# Editing a nanobody against a YciI family protein

Target, a YciI family protein from Bacillaceae: MAYFAAILEMKQKELNDLYRPQHLEFLKQLEKEGKVYKKGPFLDGSGGLVIYIADNYDEAKLLAEQDPYIIYGVRSLDLRQWGIV

Starting nanobody, numbered sequentially along the chain: QVQLQESGGGLVQAGGSLRLSCAASGRTLNIYSMAWFRQTPGKEREFVAAIRLRDGYTLYADSVKGRLTISRGNAKNTVSLQMNVLKPDDTAVYYCAANLDLEGGEFRYWGQGTQVTVSS

Modelled complex:
């Protein structure tokens, strides 16, 4: 079990409102499954961060790539394993 | 469903100070953060500063660090922007913005703006 930081930088701002409900439902479901540790927006409005809980990088990538924001190109994905202290 | 009202703009001489305020009204229960942006004619809106309301955690644009200070106001869901050592380049319309969600990172609610003009 490990932690993976998904940085979601805005790409197509005009699509953000369209896909926001699906994005929120996606995260809500994964939180119920214990697969999201923390999440929150960047304070400058440039995007957000989701910390996934997964067994390895490939599993985390599969989770992160199911995000509607990633599927529909609303945001870019930068995924890194995070050494939580 | 959230209205933002800026105040405190005006004309000031270079080197002077000005304090902007923004009050949120309406359905304010879920406001996560508030921010200031500014815009000059012909340019894109520029981030200035943001504050998370629950604990006062702040972020500043590099261009304003040390001169502009965002803080929570005396009234609930109110923020202020203290602007010191003002320069003509600080002339802009200053907008207050609010972010209601913990995800997404988008400021969805905006005020009408208040003009700040810095003369030499």
């Amino acid at each position: 079990m490990a932690y993976f930081a998904a940085i979601l930088e805005m790409k197509q701002k005009e699509l953000n409102d369209l896909y926001r409900p699906q994005h929120l439902e996606f995260l809500k479901q994964l939180e119920k499954e214990g697969k999201v540790y923390k999440k929150g927006p960047f304070l400058d409005g440039s995007g957000g961060l989701v910390i996934y809980i997964a067994d390895n990088y490939d599993e985390a990538k599969l989770l992160a790539e199911q995000d509607p924001y990633i599927i529909y190109g609303v945001r870019s994905l930068d995924l890194r394993q995070w050494g939580i202290v | 469903q959230v209205q933002l009202q800026e105040s405190g703009g005006g004309l000031v001489q270079a080197g002077g100070s000005l304090r902007l305020s923004c009050a949120a009204s309406g359905r304010t229960l879920n406001i996560y953060s508030m921010a200031w942006f500014r815009q000059t004619p012909g340019k894109e809106r520029e981030f200035v500063a943001a504050i998370r309301l629950r604990d006062g955690y702040t972020l500043y644009a590099d261009s304003v660090k040390g001169r502009l200070t965002i803080s929570r106001g005396n009234a609930k869901n109110t923020v202020s922007l203290q602007m010191n050592v003002l320069k003509p380049d600080d002339t802009a319309v200053y907008y207050c913005a609010a972010n209601l969600d913990l995800e997404g990172g988008e400021f969805r609610y905006w005020g009408q703006g208040t003009q700040v003009t810095v003369s030499s």

All structures and outcomes here are computed predictions, untested by experiment.

## Gly105 to Met

This edit in the nanobody's CDR3 loop ranked lower than the starting design, which remained the parent, the best design so far. Neither had a dependable pose, so contacts cannot explain the difference.

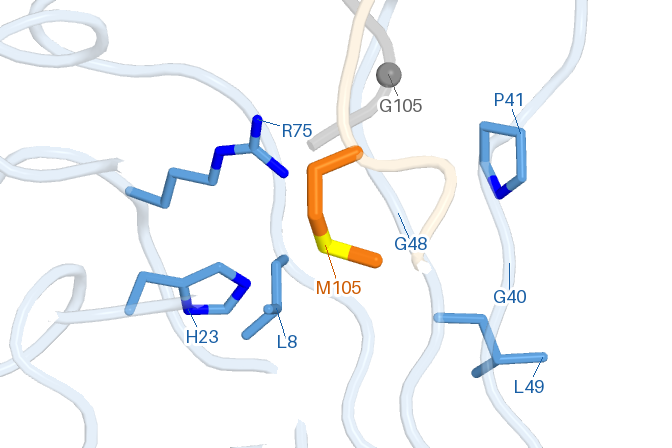
Gly105 to Met near target His23, Pro41 and Leu49, with the old side chain gray, the new one orange and target residues blue. Each close-up shows one of several predicted models, with close polar atoms joined by dashes; a bond that most other predictions lack is treated as absent in the text.

## Glu103 to Gln and Glu106 to Lys

Removing two negative charges from CDR3 and adding a positive one was disfavored by the calculation. The pose stayed uncertain, leaving no structural explanation, and the parent was kept.

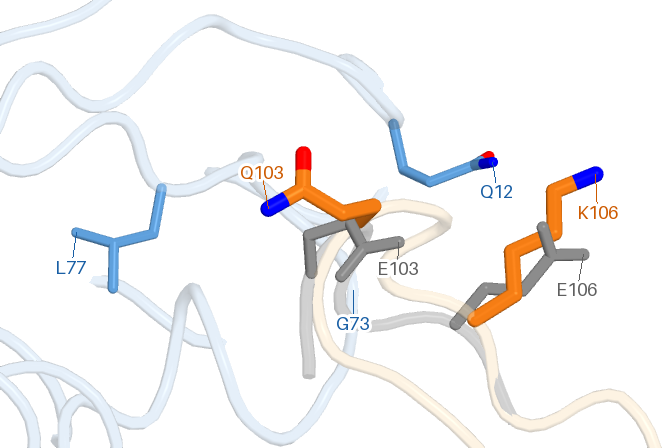
Glu103 to Gln and Glu106 to Lys with target Gln12, Gly73 and Leu77, the old binder laid onto the new pose.

## Gly104 to Ala and Arg108 to Val

With these CDR3 edits, the mutant ranked about level with the parent. It too lacked a reliable pose and was set aside.

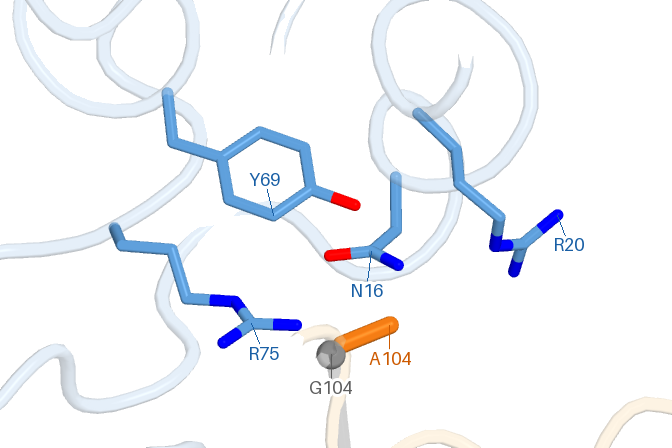
Gly104 to Ala with target Asn16, Arg20, Tyr69 and Arg75.

## Glu106 to Asp and Phe107 to Tyr

This CDR3 mutant was predicted to bind better and became the parent. A credible pose appeared. Asp106 formed a hydrogen bond with Asn16 and a salt bridge with Arg20 in a target helix, despite the like charge of nearby Asp17. Tyr107 lay against Leu43 and Gly45 in a target loop and hydrogen-bonded to the Leu43 backbone.

The shorter acid may position its charge better, while tyrosine adds a hydroxyl that phenylalanine lacks. Neither edit was tested alone.

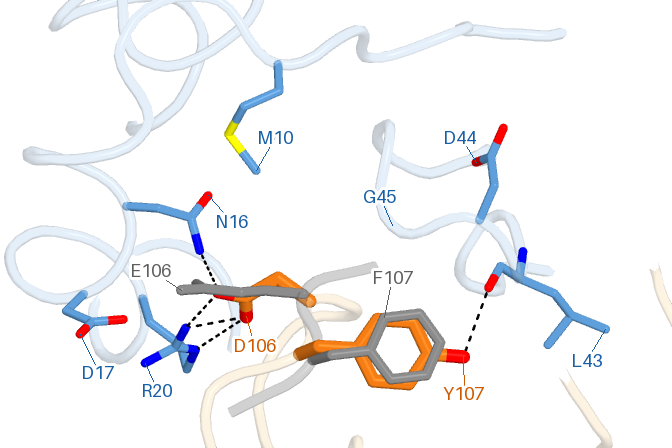
Glu106 to Asp and Phe107 to Tyr with target Asn16, Asp17, Arg20, Leu43 and Gly45.

## Ala50 to Tyr, Leu59 to Val and Gly104 to Ser

These edits, two in CDR2 and one in CDR3, ranked far lower and were discarded. In the parent, Ala50 rested on target Leu43, Leu59 on Leu43 and Asp44, and the Gly104 backbone hydrogen-bonded to target Arg75. The mutant had no dependable pose. Tyrosine may be too large for alanine's space, though any of the edits could have contributed.

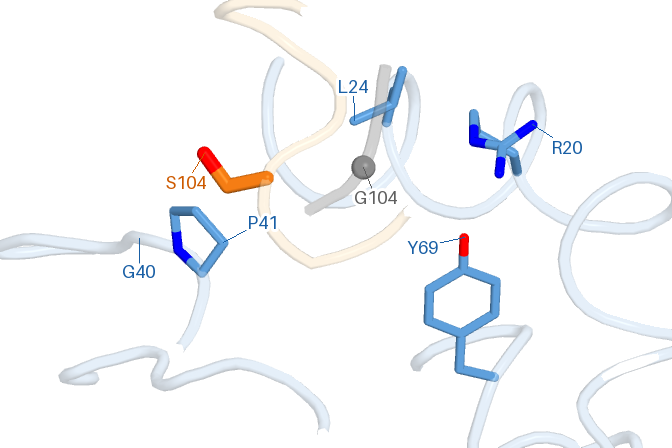
Gly104 to Ser with target Arg20, Gly40 and Pro41, the mutant laid onto the parent's pose.

## Glu103 to Asp and Gly105 to Trp

The ranking barely moved with this CDR3 pair, and the parent stayed. Gly105 had only grazed the target, whereas Trp105 covered its helical His23 and Leu27 and strand residues Lys39 to Pro41, Leu49 and Val50. Position 103 traded a faint contact with target Leu24 for a backbone hydrogen bond to Arg20. The added contacts brought no evident advantage.

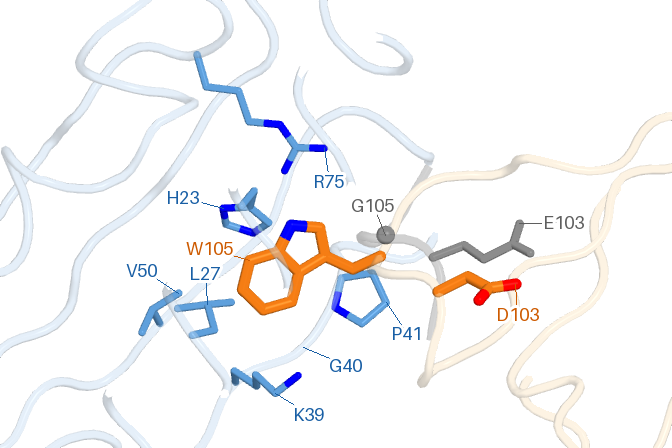
Gly105 to Trp and Glu103 to Asp with target His23, Leu27, Lys39 and Pro41.

## Tyr57 to Ser, Asn99 to Arg and Gly105 to Trp

Predicted binding was essentially unchanged, so this mutant was not kept. In CDR3, Trp105 filled much the same patch, and Arg99 lay on target Pro41, which Asn99 had only brushed, and hydrogen-bonded to the Phe42 backbone. In CDR2, Ser57 gave up most of tyrosine's contact with target Leu43, although the nanobody's Arg52 gained one there. Gains and losses may have cancelled.

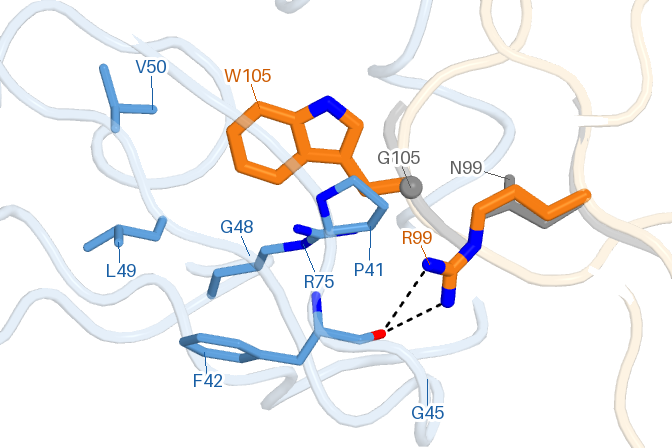
Gly105 to Trp and Asn99 to Arg with target Pro41, Phe42, Leu49 and Val50.

## Tyr32 to Phe

The calculation had no clear preference for this CDR1 edit, and tyrosine was retained. The ring kept its contact with target Pro41 and added Leu43, suggesting that the hydroxyl mattered little.

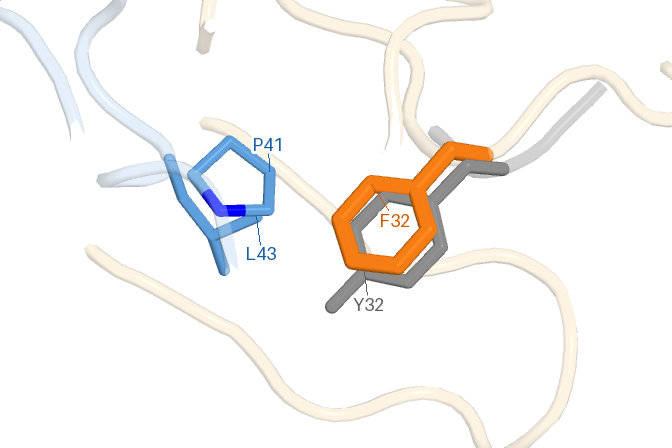
Tyr32 to Phe with target Pro41 and Leu43.

## Tyr57 to Lys and Gly105 to Arg

Placing positive charges in CDR2 and CDR3 was strongly disfavored, and the parent stood. No reliable pose remained. Lysine replaced a ring that had rested on target Leu43, while arginine entered a position facing a largely nonpolar patch flanked by target Lys39 and Arg75. Either mismatch could have been responsible.

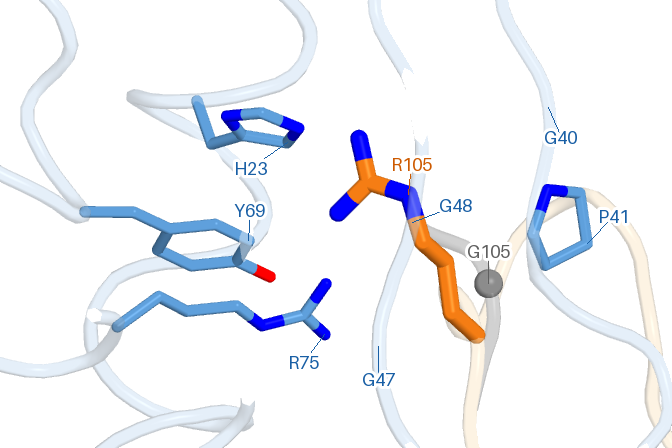
Gly105 to Arg with target His23, Pro41 and Arg75.

## Arg52 to Asn, Asn99 to Leu and Gly105 to Met

This mutant ranked higher and became the parent. In CDR3, Leu99 settled on target Pro41, and Met105 fitted among target His23, Leu27, Lys39, Gly40, Gly48 and Leu49, its backbone hydrogen-bonding to Arg75. Position 52 in CDR2 had no stable contact before or after.

The pose shifted. Asp106 gained a salt bridge to target Arg75, while Tyr32, Tyr57 and Gly104 lost their respective contacts with Pro41, Leu43 and Arg75. Nonpolar side chains plausibly suit these surfaces, but methionine alone had ranked lower in the starting design, so any benefit from it seems to depend on other edits.

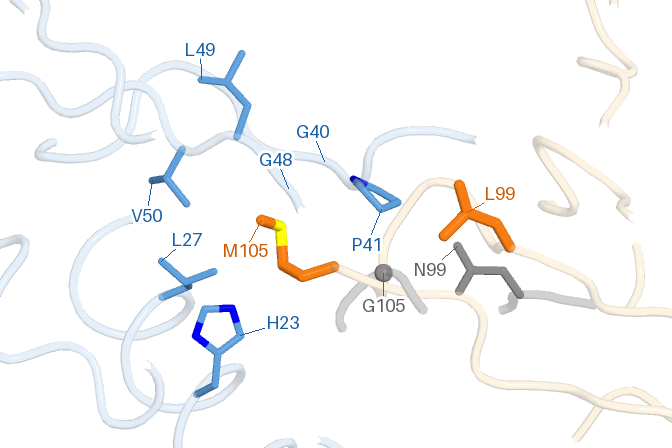
Gly105 to Met and Asn99 to Leu with target His23, Leu27, Pro41 and Leu49.

## Tyr32 to Met, Ala50 to Gly and Leu102 to Phe

With one edit in each CDR, this mutant was predicted to bind worse and was dropped. Gly50 lost most of alanine's contact with target Leu43, while positions 32 and 102 lost light contacts with Leu43 and Lys39, respectively. The nanobody's Tyr57 returned to Leu43, apparently without making up the loss.

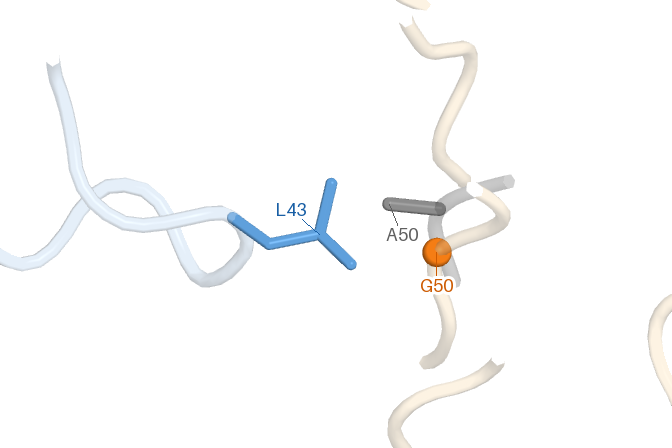
Ala50 to Gly with target Leu43.

## Ala50 to Tyr and Leu102 to Glu

This CDR2 and CDR3 pair ranked far below the parent and was rejected. Ala50 had rested on target Leu43 and Leu102 had grazed Lys39, but the mutant's pose was unreliable. Both Tyr50 mutants had now lost the pose, which suggests crowding, although each carried other edits.

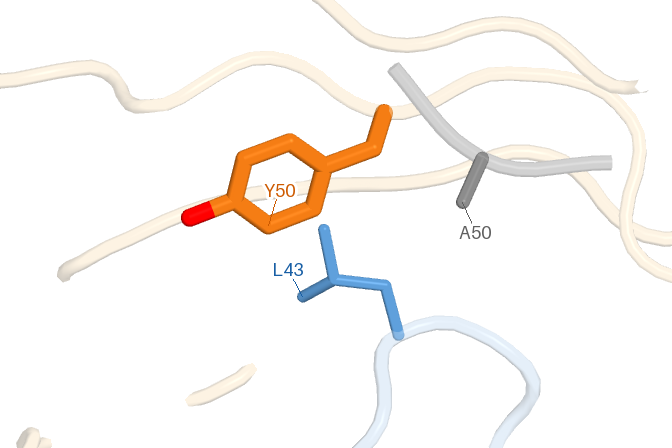
Ala50 to Tyr with target Leu43.

## Ser33 to Ala and Gly104 to Asp

The calculation favored these CDR1 and CDR3 edits, and both were carried forward. Position 33 still only brushed target Leu43, and position 104 Gly40 and Pro41. Elsewhere, the nanobody's framework Glu44 gained a salt bridge to target Lys13, while Asp106 lost its bridge to Arg75. The local contacts do not explain the gain.

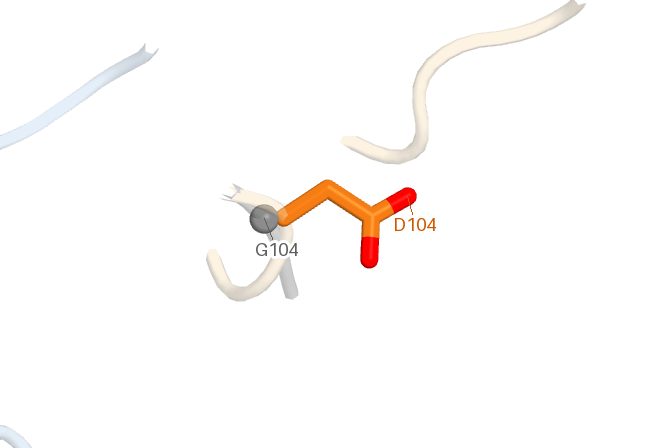
Gly104 to Asp, with no target residue close enough to be drawn.

## Glu103 to Leu and Asp106 to Tyr

Predicted binding was far worse without these CDR3 acids, so the parent was kept. Leu103 skimmed target Leu24 and Lys39 as glutamate had. Tyr106, however, exchanged the bonds to target Asn16 and Arg20 for packing on Met10 and Gly45. Met105 also lost target Leu27 and Gly48, and the nanobody's Arg108 stopped packing on Arg20 while staying near its like charge. New contacts from Tyr32 and Leu102 did not compensate, suggesting that Asp106 had anchored the loop.

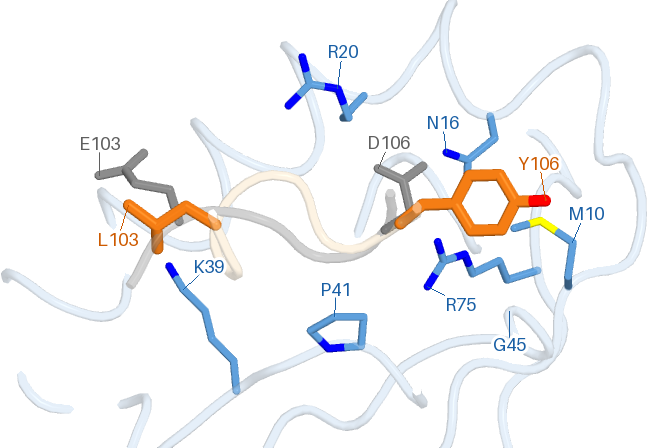
Asp106 to Tyr and Glu103 to Leu with target Met10, Asn16, Arg20 and Lys39.

## Tyr107 to Trp and Arg108 to Tyr

This CDR3 mutant ranked lower and was not adopted. Trp107 kept the packing and hydrogen bond at target Leu43 but lost Gly45, and Tyr108 lay on target Arg20 as arginine had. Asp104 gained a salt bridge to Arg20, while the Glu44 bridge to target Lys13 disappeared. The larger ring at 107 may fit the target loop less well.

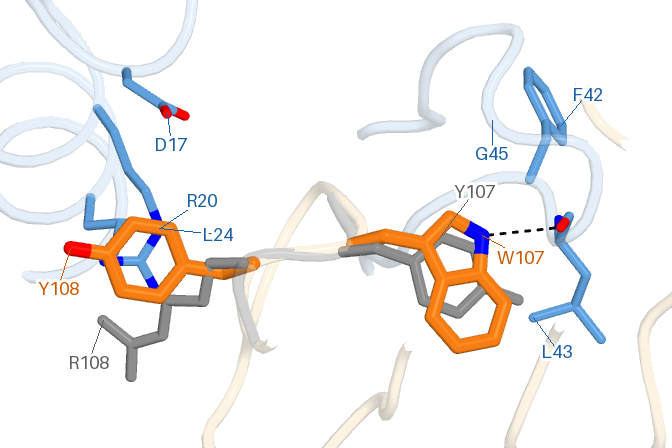
Tyr107 to Trp and Arg108 to Tyr with target Arg20, Leu43 and Gly45.

## Arg54 to Ile

This single CDR2 edit was predicted to bind better and passed into the parent. Neither side chain contacted the target consistently, so the effect was presumably indirect, perhaps through loop shape or charge.

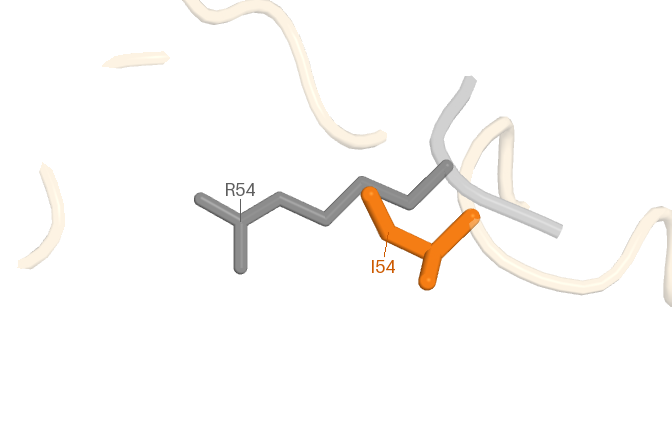
Arg54 to Ile, with no target residue close enough to be drawn.

## Leu29 to Ser and Glu103 to Asp

These CDR1 and CDR3 edits were heavily disfavored and were dropped. Asp103 turned a faint contact with target Lys39 into a salt bridge, Leu102 gained target Pro41 and Asp106 regained Arg75, but Arg108 lost its packing on Arg20. The contacts hardly explain so large a fall. Position 29 had no stable target contact, and Asp103 had appeared in an earlier neutral mutant, so Leu29 may support the nanobody's own structure.

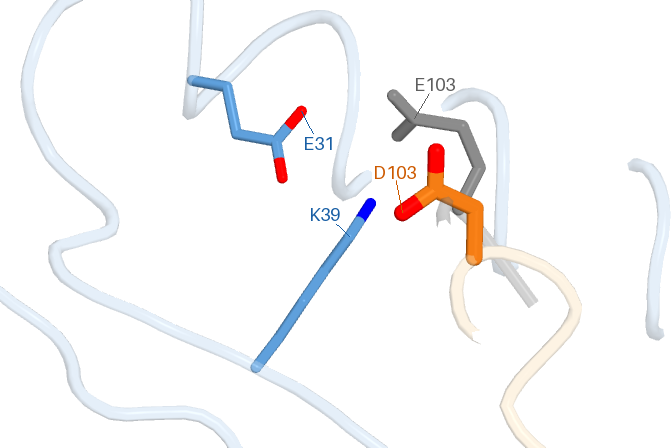
Glu103 to Asp with target Glu31 and Lys39.

## The resulting design

The best design was the Ile54 mutant, which also carried Ala33, Asn52, Leu99, Asp104, Met105, Asp106 and Tyr107. It ranked far above the start and had a confidently predicted interface.

Its sequence: QVQLQESGGGLVQAGGSLRLSCAASGRTLNIYAMAWFRQTPGKEREFVAAINLIDGYTLYADSVKGRLTISRGNAKNTVSLQMNVLKPDDTAVYYCAALLDLEDMDYRYWGQGTQVTVSS

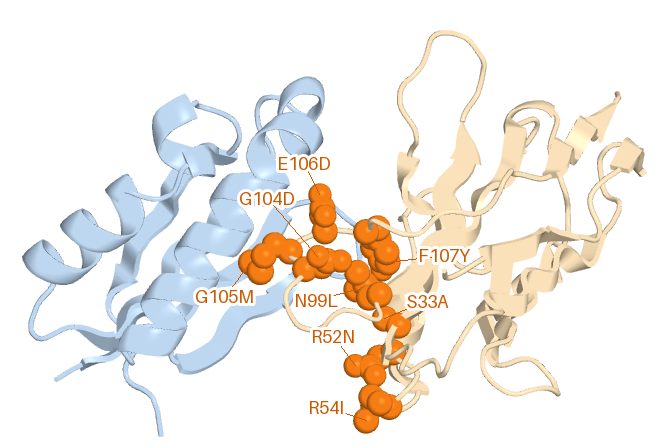
The whole final complex, target pale blue and nanobody pale orange, with side chains that differ from the start as orange spheres.

## What the target wants

The predictions favor an interface carried mainly by CDR3. It needs a short acid at 106 for target Asn16 and Arg20, tyrosine at 107 for Leu43 and Gly45, and, in that setting, a flexible nonpolar side chain at 105 between the target's helix and strands. Leu99 covers target Pro41, Arg108 lies on Arg20, and the backbones of 102 and 105 bond to Lys39 and Arg75. Around the target loop, small Ala33 and Ala50 meet Leu43, while Leu59 and framework Phe47 rest on Asp44. Ile54 was favored without any steady contact.

The calculation disfavored mutants with tyrosine or glycine at 50, arginine at 105, tyrosine at 106, tryptophan at 107 or serine at 29, though each came with other edits. Extra contacts or salt bridges did not guarantee a higher rank.